The target is a Tat pathway signal sequence domain protein from Hyphomicrobiaceae.

Target sequence: MLLLGLGTAVAEEGNIAIELNKLEAHDKDCRAYFVIDNKNDNSYETLKLDIVLFRPDGVIGQRFAVELAPLKAKKRTVKLFDVAGTACDEVGSFLINEVLECKADSGEVSDCLQDISVSSRTDNQLTK

Starting nanobody, numbered sequentially along the chain: QVQLAESGGGLVQAGGSLRLSCAASGRTFSSYVMGWFRQAPGKERDFVAGISQFGDETYYADSVKGRFTITRDNYKNTLYLQMDSLKPEDTAVYYCKGVLPIYPAGVPLDVWGQGTLVTVSS

Modelled complex:
Amino acid sequence: MLLLGLGTAVAEEGNIAIELNKLEAHDKDCRAYFVIDNKNDNSYETLKLDIVLFRPDGVIGQRFAVELAPLKAKKRTVKLFDVAGTACDEVGSFLINEVLECKADSGEVSDCLQDISVSSRTDNQLTK
Amino acid sequence: QVQLAESGGGLVQAGGSLRLSCAASGRTFSSYVMGWFRQAPGKERDFVAGISQFGDETYYADSVKGRFTITRDNYKNTLYLQMDSLKPEDTAVYYCKGVLPIYPAGVPLDVWGQGTLVTVSS
């Protein structure tokens, strides 16, 4: 029996890896760079997230509905988003609060949040 | 990118009601914070009402509180303004506006409709 695959496949590692790669000032906005690695054989036509922005002091600042699709199967994609009217030093962290809609080429997918893993290369956290 | 088109304007007597609609094209309507603005002849464009992306928070100008109700249907990609107890001072061109609080690089932050005229006769 495959003991190796059991631990990693069942565990916390998701097949949709979302990395907060960089925050960069852009005029009066904060530009966030997300690297999204879709390791699944499915492409995604819709991946809509409810995202909460926390201020550096940990208080909830803003809440967004953000579309990350399209995401091609077995491919890394870079997505850039500007947080309107927000300086990067006003950003504490991002939380993926909910998956609002998830639709693959195969149809609706009911538990995409479980398939998402998050990481950050910045001092700002990305959590779920 | 979303495009917005208002409808439902017209002539109505004071005390009457109208319902404005703002139809959105495109797949991203639910990402927008939405609002209604109005511009009376010779005046600046003024805020009327706003609604969050999720529909759970609404905001109103003092002049319309209790008379106007903003709602949205994210399934139908439509924003509404129910206007009751209309007054001659409500006469204006009404515009819907969408604002992305977080937006893809290179995409405009906001978008406006073309407007619909509401005339309230005394």
């Amino acid at each position: 029996m495959l003991l190796l695959g059991l631990g990693t496949a069942v565990a916390e590692e998701g097949n949709i890896a979302i990395e907060l790669n960089k925050l960069e000032a852009h005029d009066k906005d904060c530009r966030a760079y997300f690297v999204i690695d879709n390791k699944n054989d499915n492409s995604y036509e819709t991946l809509k997230l409810d995202i909460v922005l926390f201020r550096p002091d940990g208080v909830i600042g803003q809440r967004f509905a953000v579309e990350l699709a399209p995401l091609k199967a077995k491919k890394r994609t870079v997505k850039l988003f500007d947080v309107a009217g927000t300086a990067c030093d006003e950003v504490g962290s991002f939380l993926i609060n909910e998956v609002l809609e998830c639709k693959a080429d195969s149809g609706e997918v009911s538990d995409c949040l479980q398939d998402i893993s998050v990481s950050s290369r910045t001092d700002n956290q990305l959590t779920k | 990118q979303v495009q917005l088109a208002e409808s439902g304007g017209g002539l109505v007597q004071a005390g009457g009601s109208l319902r404005l609609s703002c139809a959105a094209s495109g797949r991203t309507f639910s990402s927008y914070v939405m609002g209604w603005f109005r511009q009376a002849p010779g005046k600046e464009r003024d805020f009327v009402a706003g609604i969050s992306q999720f529909g759970d928070e609404t905001y109103y100008a003092d002049s319309v509180k209790g008379r106007f109700t903003i709602t949205r249907d994210n399934y139908k990609n439509t924003l509404y303004l129910q206007m009751d107890s209309l007054k001659p001072e409500d006469t204006a061109v009404y515009y819907c506006k969408g604002v992305l609080p977080i937006y893809p690089a290179g995409v405009p932050l906001d978008v406006w409709g073309q407007g619909t005229l509401v005339t309230v006769s005394s």

All structures and binding outcomes here are computed predictions, not measurements.

Problem: In the first trial, is S31L likely to hurt the interaction with the target?

Solution: No, it is predicted to help. In the binder's CDR1, S31 hydrogen-bonds to the backbone of target A65. Leucine gives up that bond but lies against target K48, A65, V66 and E67, so wider nonpolar contact seems to be worth more here. S31L becomes the running best.

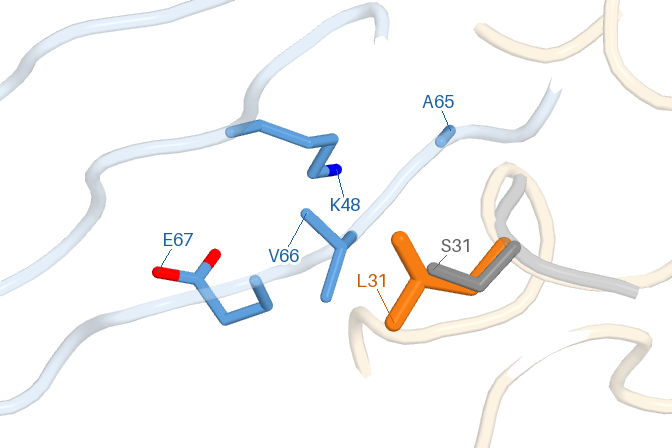
S31L beside target K48, A65, V66 and E67, with the old side chain gray, the new one orange and the target's residues blue. Each close-up shows one of several predicted models, with close polar atoms joined by dashes; the discussion ignores those that don't recur across predictions.

Problem: If we introduce I102M, does predicted binding go down?

Solution: No, it holds about steady. In CDR3, I102 sits against a hydrophobic patch of target F64, V66, F81 and V83. Methionine also reaches target F34 and F94, but its flexibility may offset the extra contact. The running best keeps isoleucine.

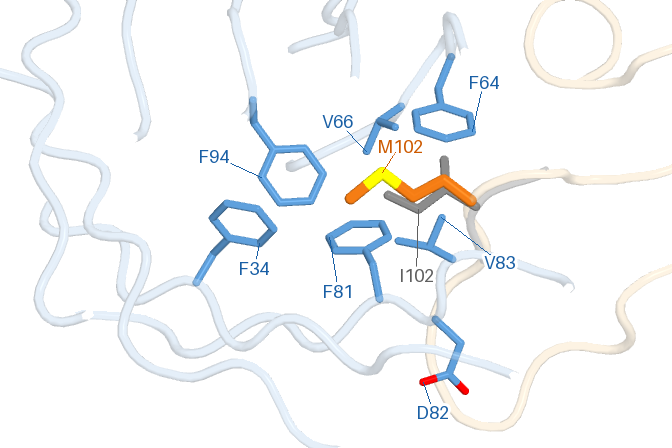
I102M among target F34, F64, V66, F81, V83 and F94.

Problem: Is the Q53N+D56G variant worse at binding than the running best?

Solution: Yes, it is predicted to be far worse, and cannot be placed reliably on the target. In CDR2, Q53 rests on target F64 and D56 forms a salt bridge with target R63. Asparagine is shorter and glycine has no charge, so either replacement could be responsible.

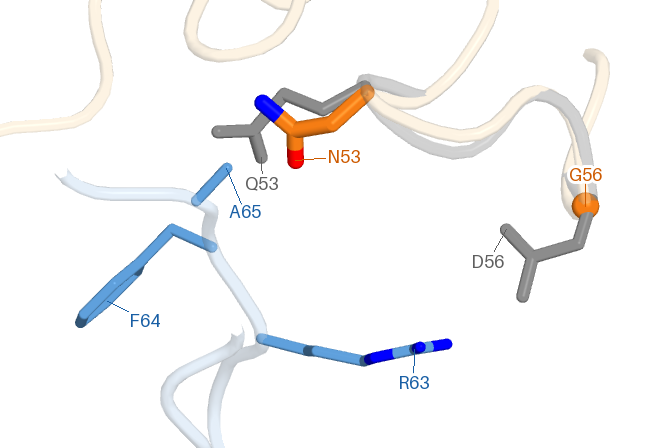
Q53N+D56G laid onto the earlier pose, near target R63, F64 and A65.

Problem: In what direction, if any, would F54Y+L109W move binding?

Solution: Sharply downward in the prediction, with no dependable pose. The binder's F54, in CDR2, nestles against target D50, R63, F64, A65 and L100, while its L109, in CDR3, only grazes target A84. The added hydroxyl may fit poorly, or the tryptophan may disturb the loop.

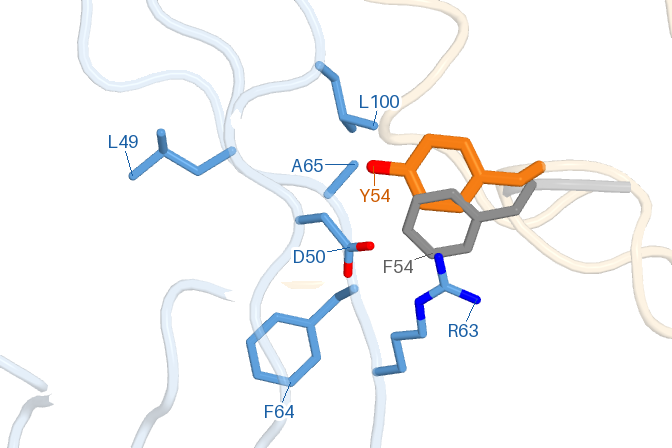
F54Y laid onto the earlier pose, near target D50, R63, F64, A65 and L100.

Problem: Is Y103W likely to hurt the interaction?

Solution: Yes, the predicted damage is large, and the pose becomes uncertain. In CDR3, Y103 hydrogen-bonds to target D29, touches target D29, D82 and A84, and makes a backbone hydrogen bond with D82. Tryptophan is bulkier and lacks the hydroxyl, so it plausibly suits this acidic spot less well.

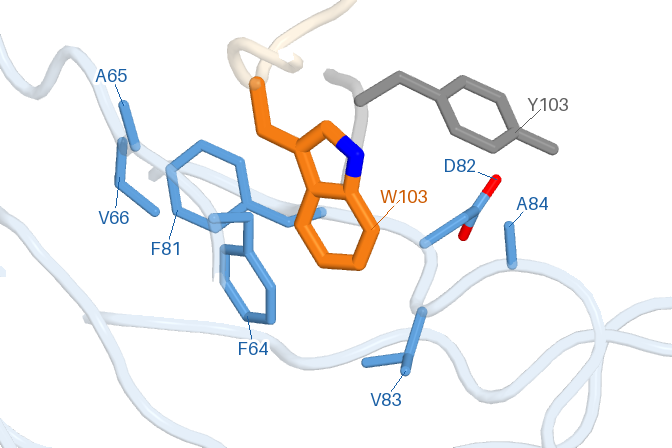
Y103W near target F81, D82, V83 and A84.

Problem: If we introduce F54D, does predicted binding go down?

Solution: Yes, it drops steeply, leaving no trustworthy pose. Aspartate removes the ring that touches five target residues and would put a negative charge near target D50. The nearby positive charge of target R63 evidently does not compensate.

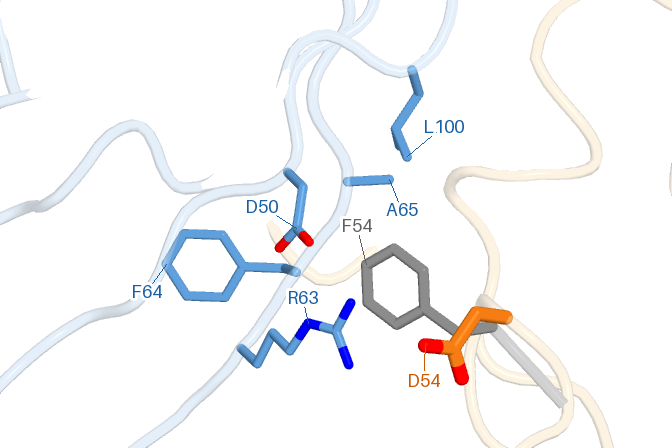
F54D laid onto the earlier pose, near target D50, R63, F64, A65 and L100.

Problem: Is the L31V+Y103N variant worse at binding than the running best?

Solution: Yes, it is predicted to be much worse. Valine still touches target A65 and V66 but loses K48 and E67. Asparagine keeps only the backbone bond to target D82, losing the hydrogen bond to D29 and tyrosine's packing. Both side chains appear too short, though their shares of the loss are unknown.

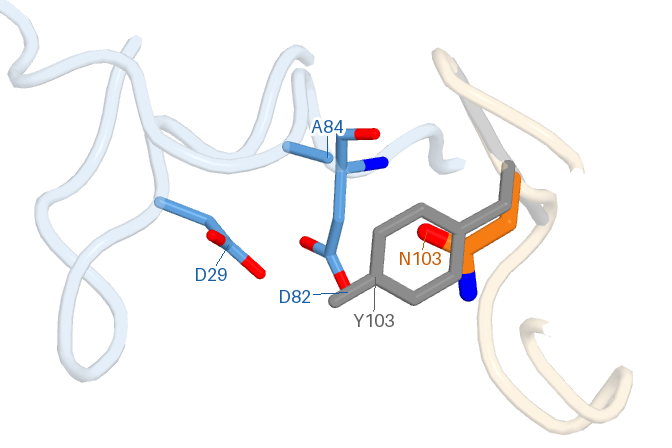
Y103N near target D29, D82 and A84.

Problem: In what direction, if any, would Q53V+D56W move binding?

Solution: Far downward in the prediction, with no reliable placement. Valine has less reach than the glutamine that touches target F64, and tryptophan cannot form a salt bridge with target R63. Both CDR2 pairs tried remove that bridge, which suggests it matters, but both also alter binder position 53.

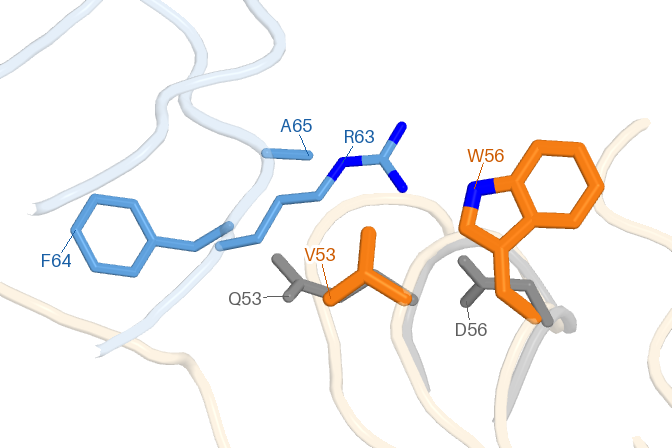
Q53V+D56W laid onto the earlier pose, near target R63, F64 and A65.

Problem: Is R27T+P104R likely to hurt the interaction?

Solution: Yes, it is expected to hurt badly, and no credible pose emerges. The binder's R27, in CDR1, only brushes target K48, while its P104, in CDR3, leans on target F81. Trading a rigid proline for a flexible, charged arginine could loosen the loop, although R27T may contribute.

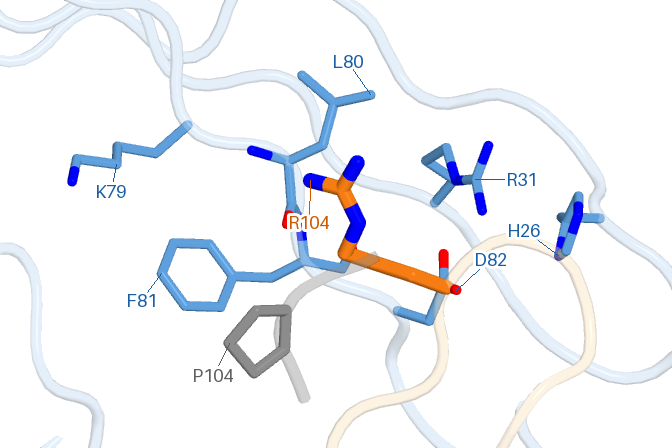
P104R laid onto the earlier pose, near target R31, L80, F81 and D82.

Problem: If we introduce L31Q+P104F, does predicted binding go down?

Solution: Yes, it falls a long way, and the pose is unresolved. Glutamine makes the side chain facing target A65 and V66 polar. Phenylalanine could in principle pack against target F81, but it lacks proline's hold on the backbone. Either change might explain the fall.

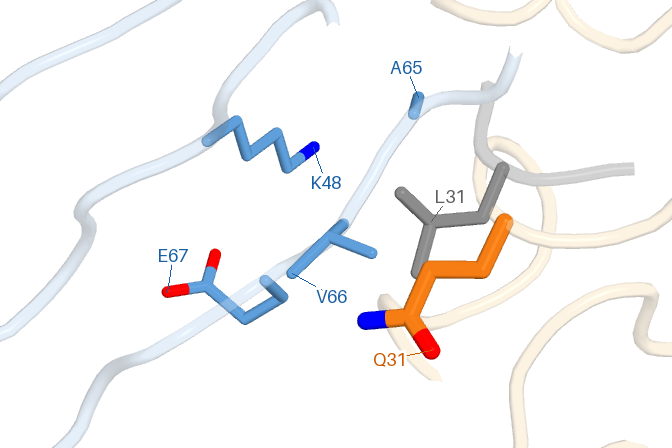
L31Q near target K48, A65, V66 and E67.

Problem: Is the F54Q+Y103H variant worse at binding than the running best?

Solution: Yes, it is predicted to be far worse, with no convincing pose. Glutamine removes the aromatic ring beside target F64 and L100, and histidine may be too short to reproduce tyrosine's bond to target D29. Two contact sites change together, so neither takes sole blame.

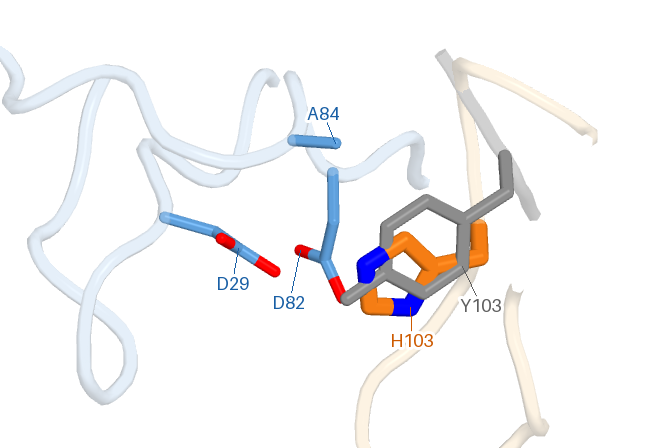
Y103H laid onto the earlier pose, near target D29, D82 and A84.

Problem: In what direction, if any, would P101L move binding?

Solution: Steeply downward in the prediction, and the binder's position becomes doubtful. In CDR3, the binder's P101 rests on target F64 and makes a backbone hydrogen bond with target A84. Leucine is also nonpolar, so proline's compact shape and rigidity are probably what count.

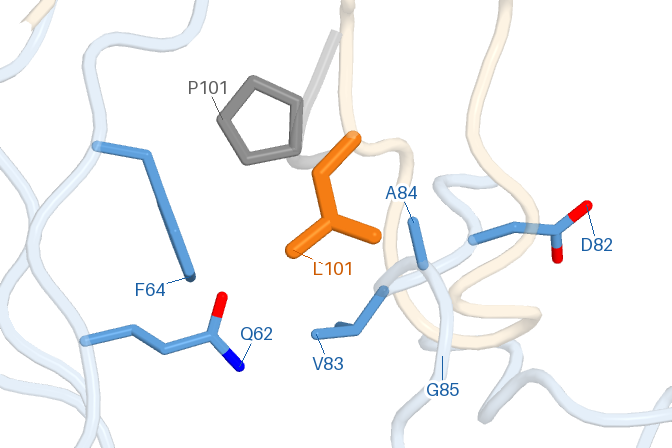
P101L laid onto the earlier pose, near target F64, V83 and A84.

Problem: Is Y103K+A105G likely to hurt the interaction?

Solution: Yes, a large loss is predicted, without a secure pose. In CDR3, A105 touches target L80 and hydrogen-bonds to it, backbone to backbone. Glycine removes the methyl group and frees the chain. Lysine's charge looks suitable for target D29 and D82, but this pair cannot show its effect alone.

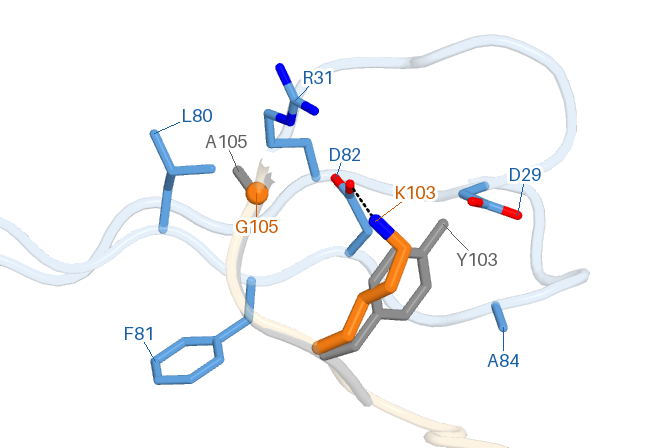
Y103K+A105G near target D29, L80, F81 and D82.

Problem: If we introduce I102F+Y103R, does predicted binding go down?

Solution: No, it goes up. Phenylalanine keeps isoleucine's contacts and adds target F34 and F94. Arginine trades tyrosine's hydrogen bond for salt bridges with target D29 and D82 and keeps the backbone bond to D82, while binder L31 loses touch with target K48. A rigid ring in an aromatic patch and a positive charge between two acids are both plausible gains, but neither is isolated. This variant becomes the running best.

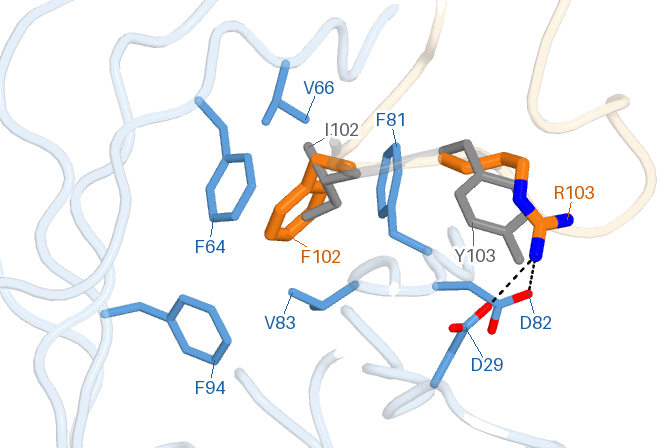
I102F+Y103R near target D29, F64, V66, F81, D82 and F94.

Problem: Is the V33I+V107T variant worse at binding than the running best?

Solution: No, it is predicted to be better. Neither binder position, 33 in CDR1 or 107 in CDR3, touches the target consistently before or after. Elsewhere, binder L31 regains target K48, and binder R103 loses its salt bridge with target D82. These contacts do not clearly explain the gain, which may come from loop shape. Both replacements join the running best.

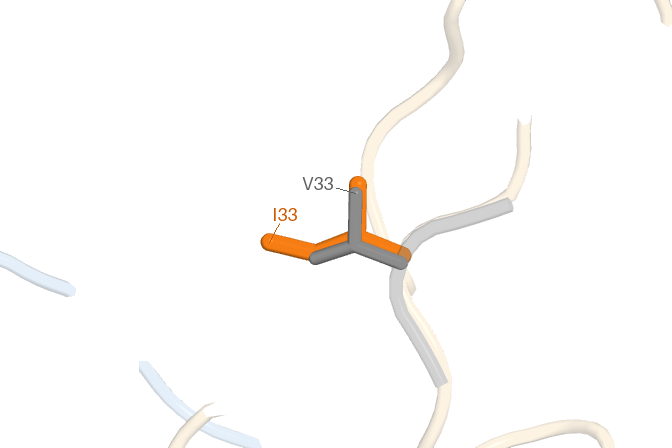
V33I, with no target residue close enough to be drawn.

Problem: In what direction, if any, would L31Y+F102I move binding?

Solution: Strongly downward in the prediction. Tyrosine keeps leucine's contacts and adds a hydrogen bond to target E67, but isoleucine no longer reaches target F34 and F94, and binder R27 loses a backbone hydrogen bond to target K48. A less filled patch or a displaced CDR1 may outweigh the new bond.

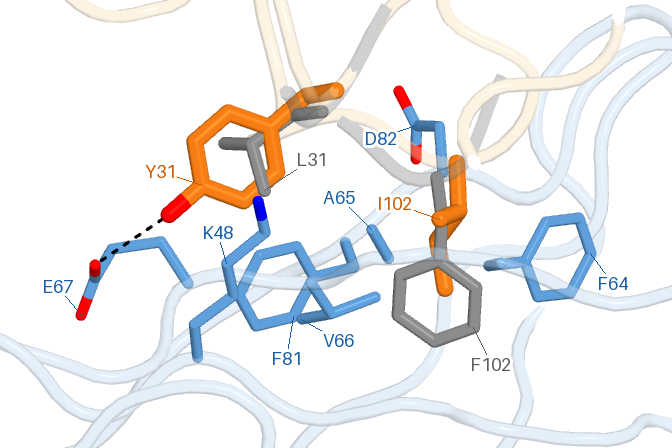
L31Y+F102I near target K48, F64, V66, E67 and F81.

Problem: Is F54N+P101S likely to hurt the interaction?

Solution: Yes, it is expected to hurt considerably. Asparagine only skims target R63, where phenylalanine had broad contact. Serine keeps the backbone bond to target A84 but leaves target F64. Both rings around F64 are gone, which probably explains the loss.

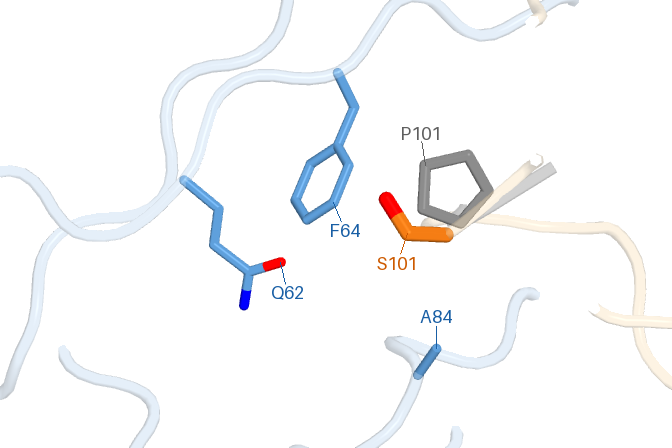
P101S near target Q62, F64 and A84.

The best design overall carries S31L+V33I+I102F+Y103R+V107T. It is predicted to bind far better than the start, with a confidently modelled interface.

Final sequence: QVQLAESGGGLVQAGGSLRLSCAASGRTFSLYIMGWFRQAPGKERDFVAGISQFGDETYYADSVKGRFTITRDNYKNTLYLQMDSLKPEDTAVYYCKGVLPFRPAGTPLDVWGQGTLVTVSS

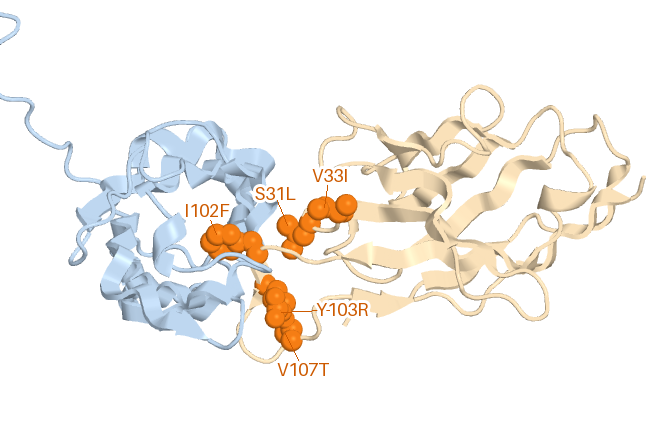
The final complex, with the target pale blue, the binder pale orange and the side chains that differ from the start as orange spheres.

The predictions favor a binder that covers the nonpolar face of the target's strands. Binder F54 supplies an aromatic ring beside target F64 and L100, F102 fills the patch extending to target F34 and F94, and L31 spans target K48 and A65 to E67. In CDR3, prolines 101 and 104 and the small A105 accompany backbone bonds to target A84, D82 and L80.

At the edges, they favor complementary polar groups: binder D56 against target R63, R103 against target D29, and R27 and S30 hydrogen-bonding to target T46 and K48. Binder I33 and T107 are favored as a pair, without steady target contact.

The clearest things to avoid are aspartate at binder position 54, leucine at 101 and tryptophan at 103, each predicted to be very damaging alone. Paired replacements also caution, less conclusively, against any other change at 54, shorter or polar side chains at 31 in place of leucine, and losing D56 or P104.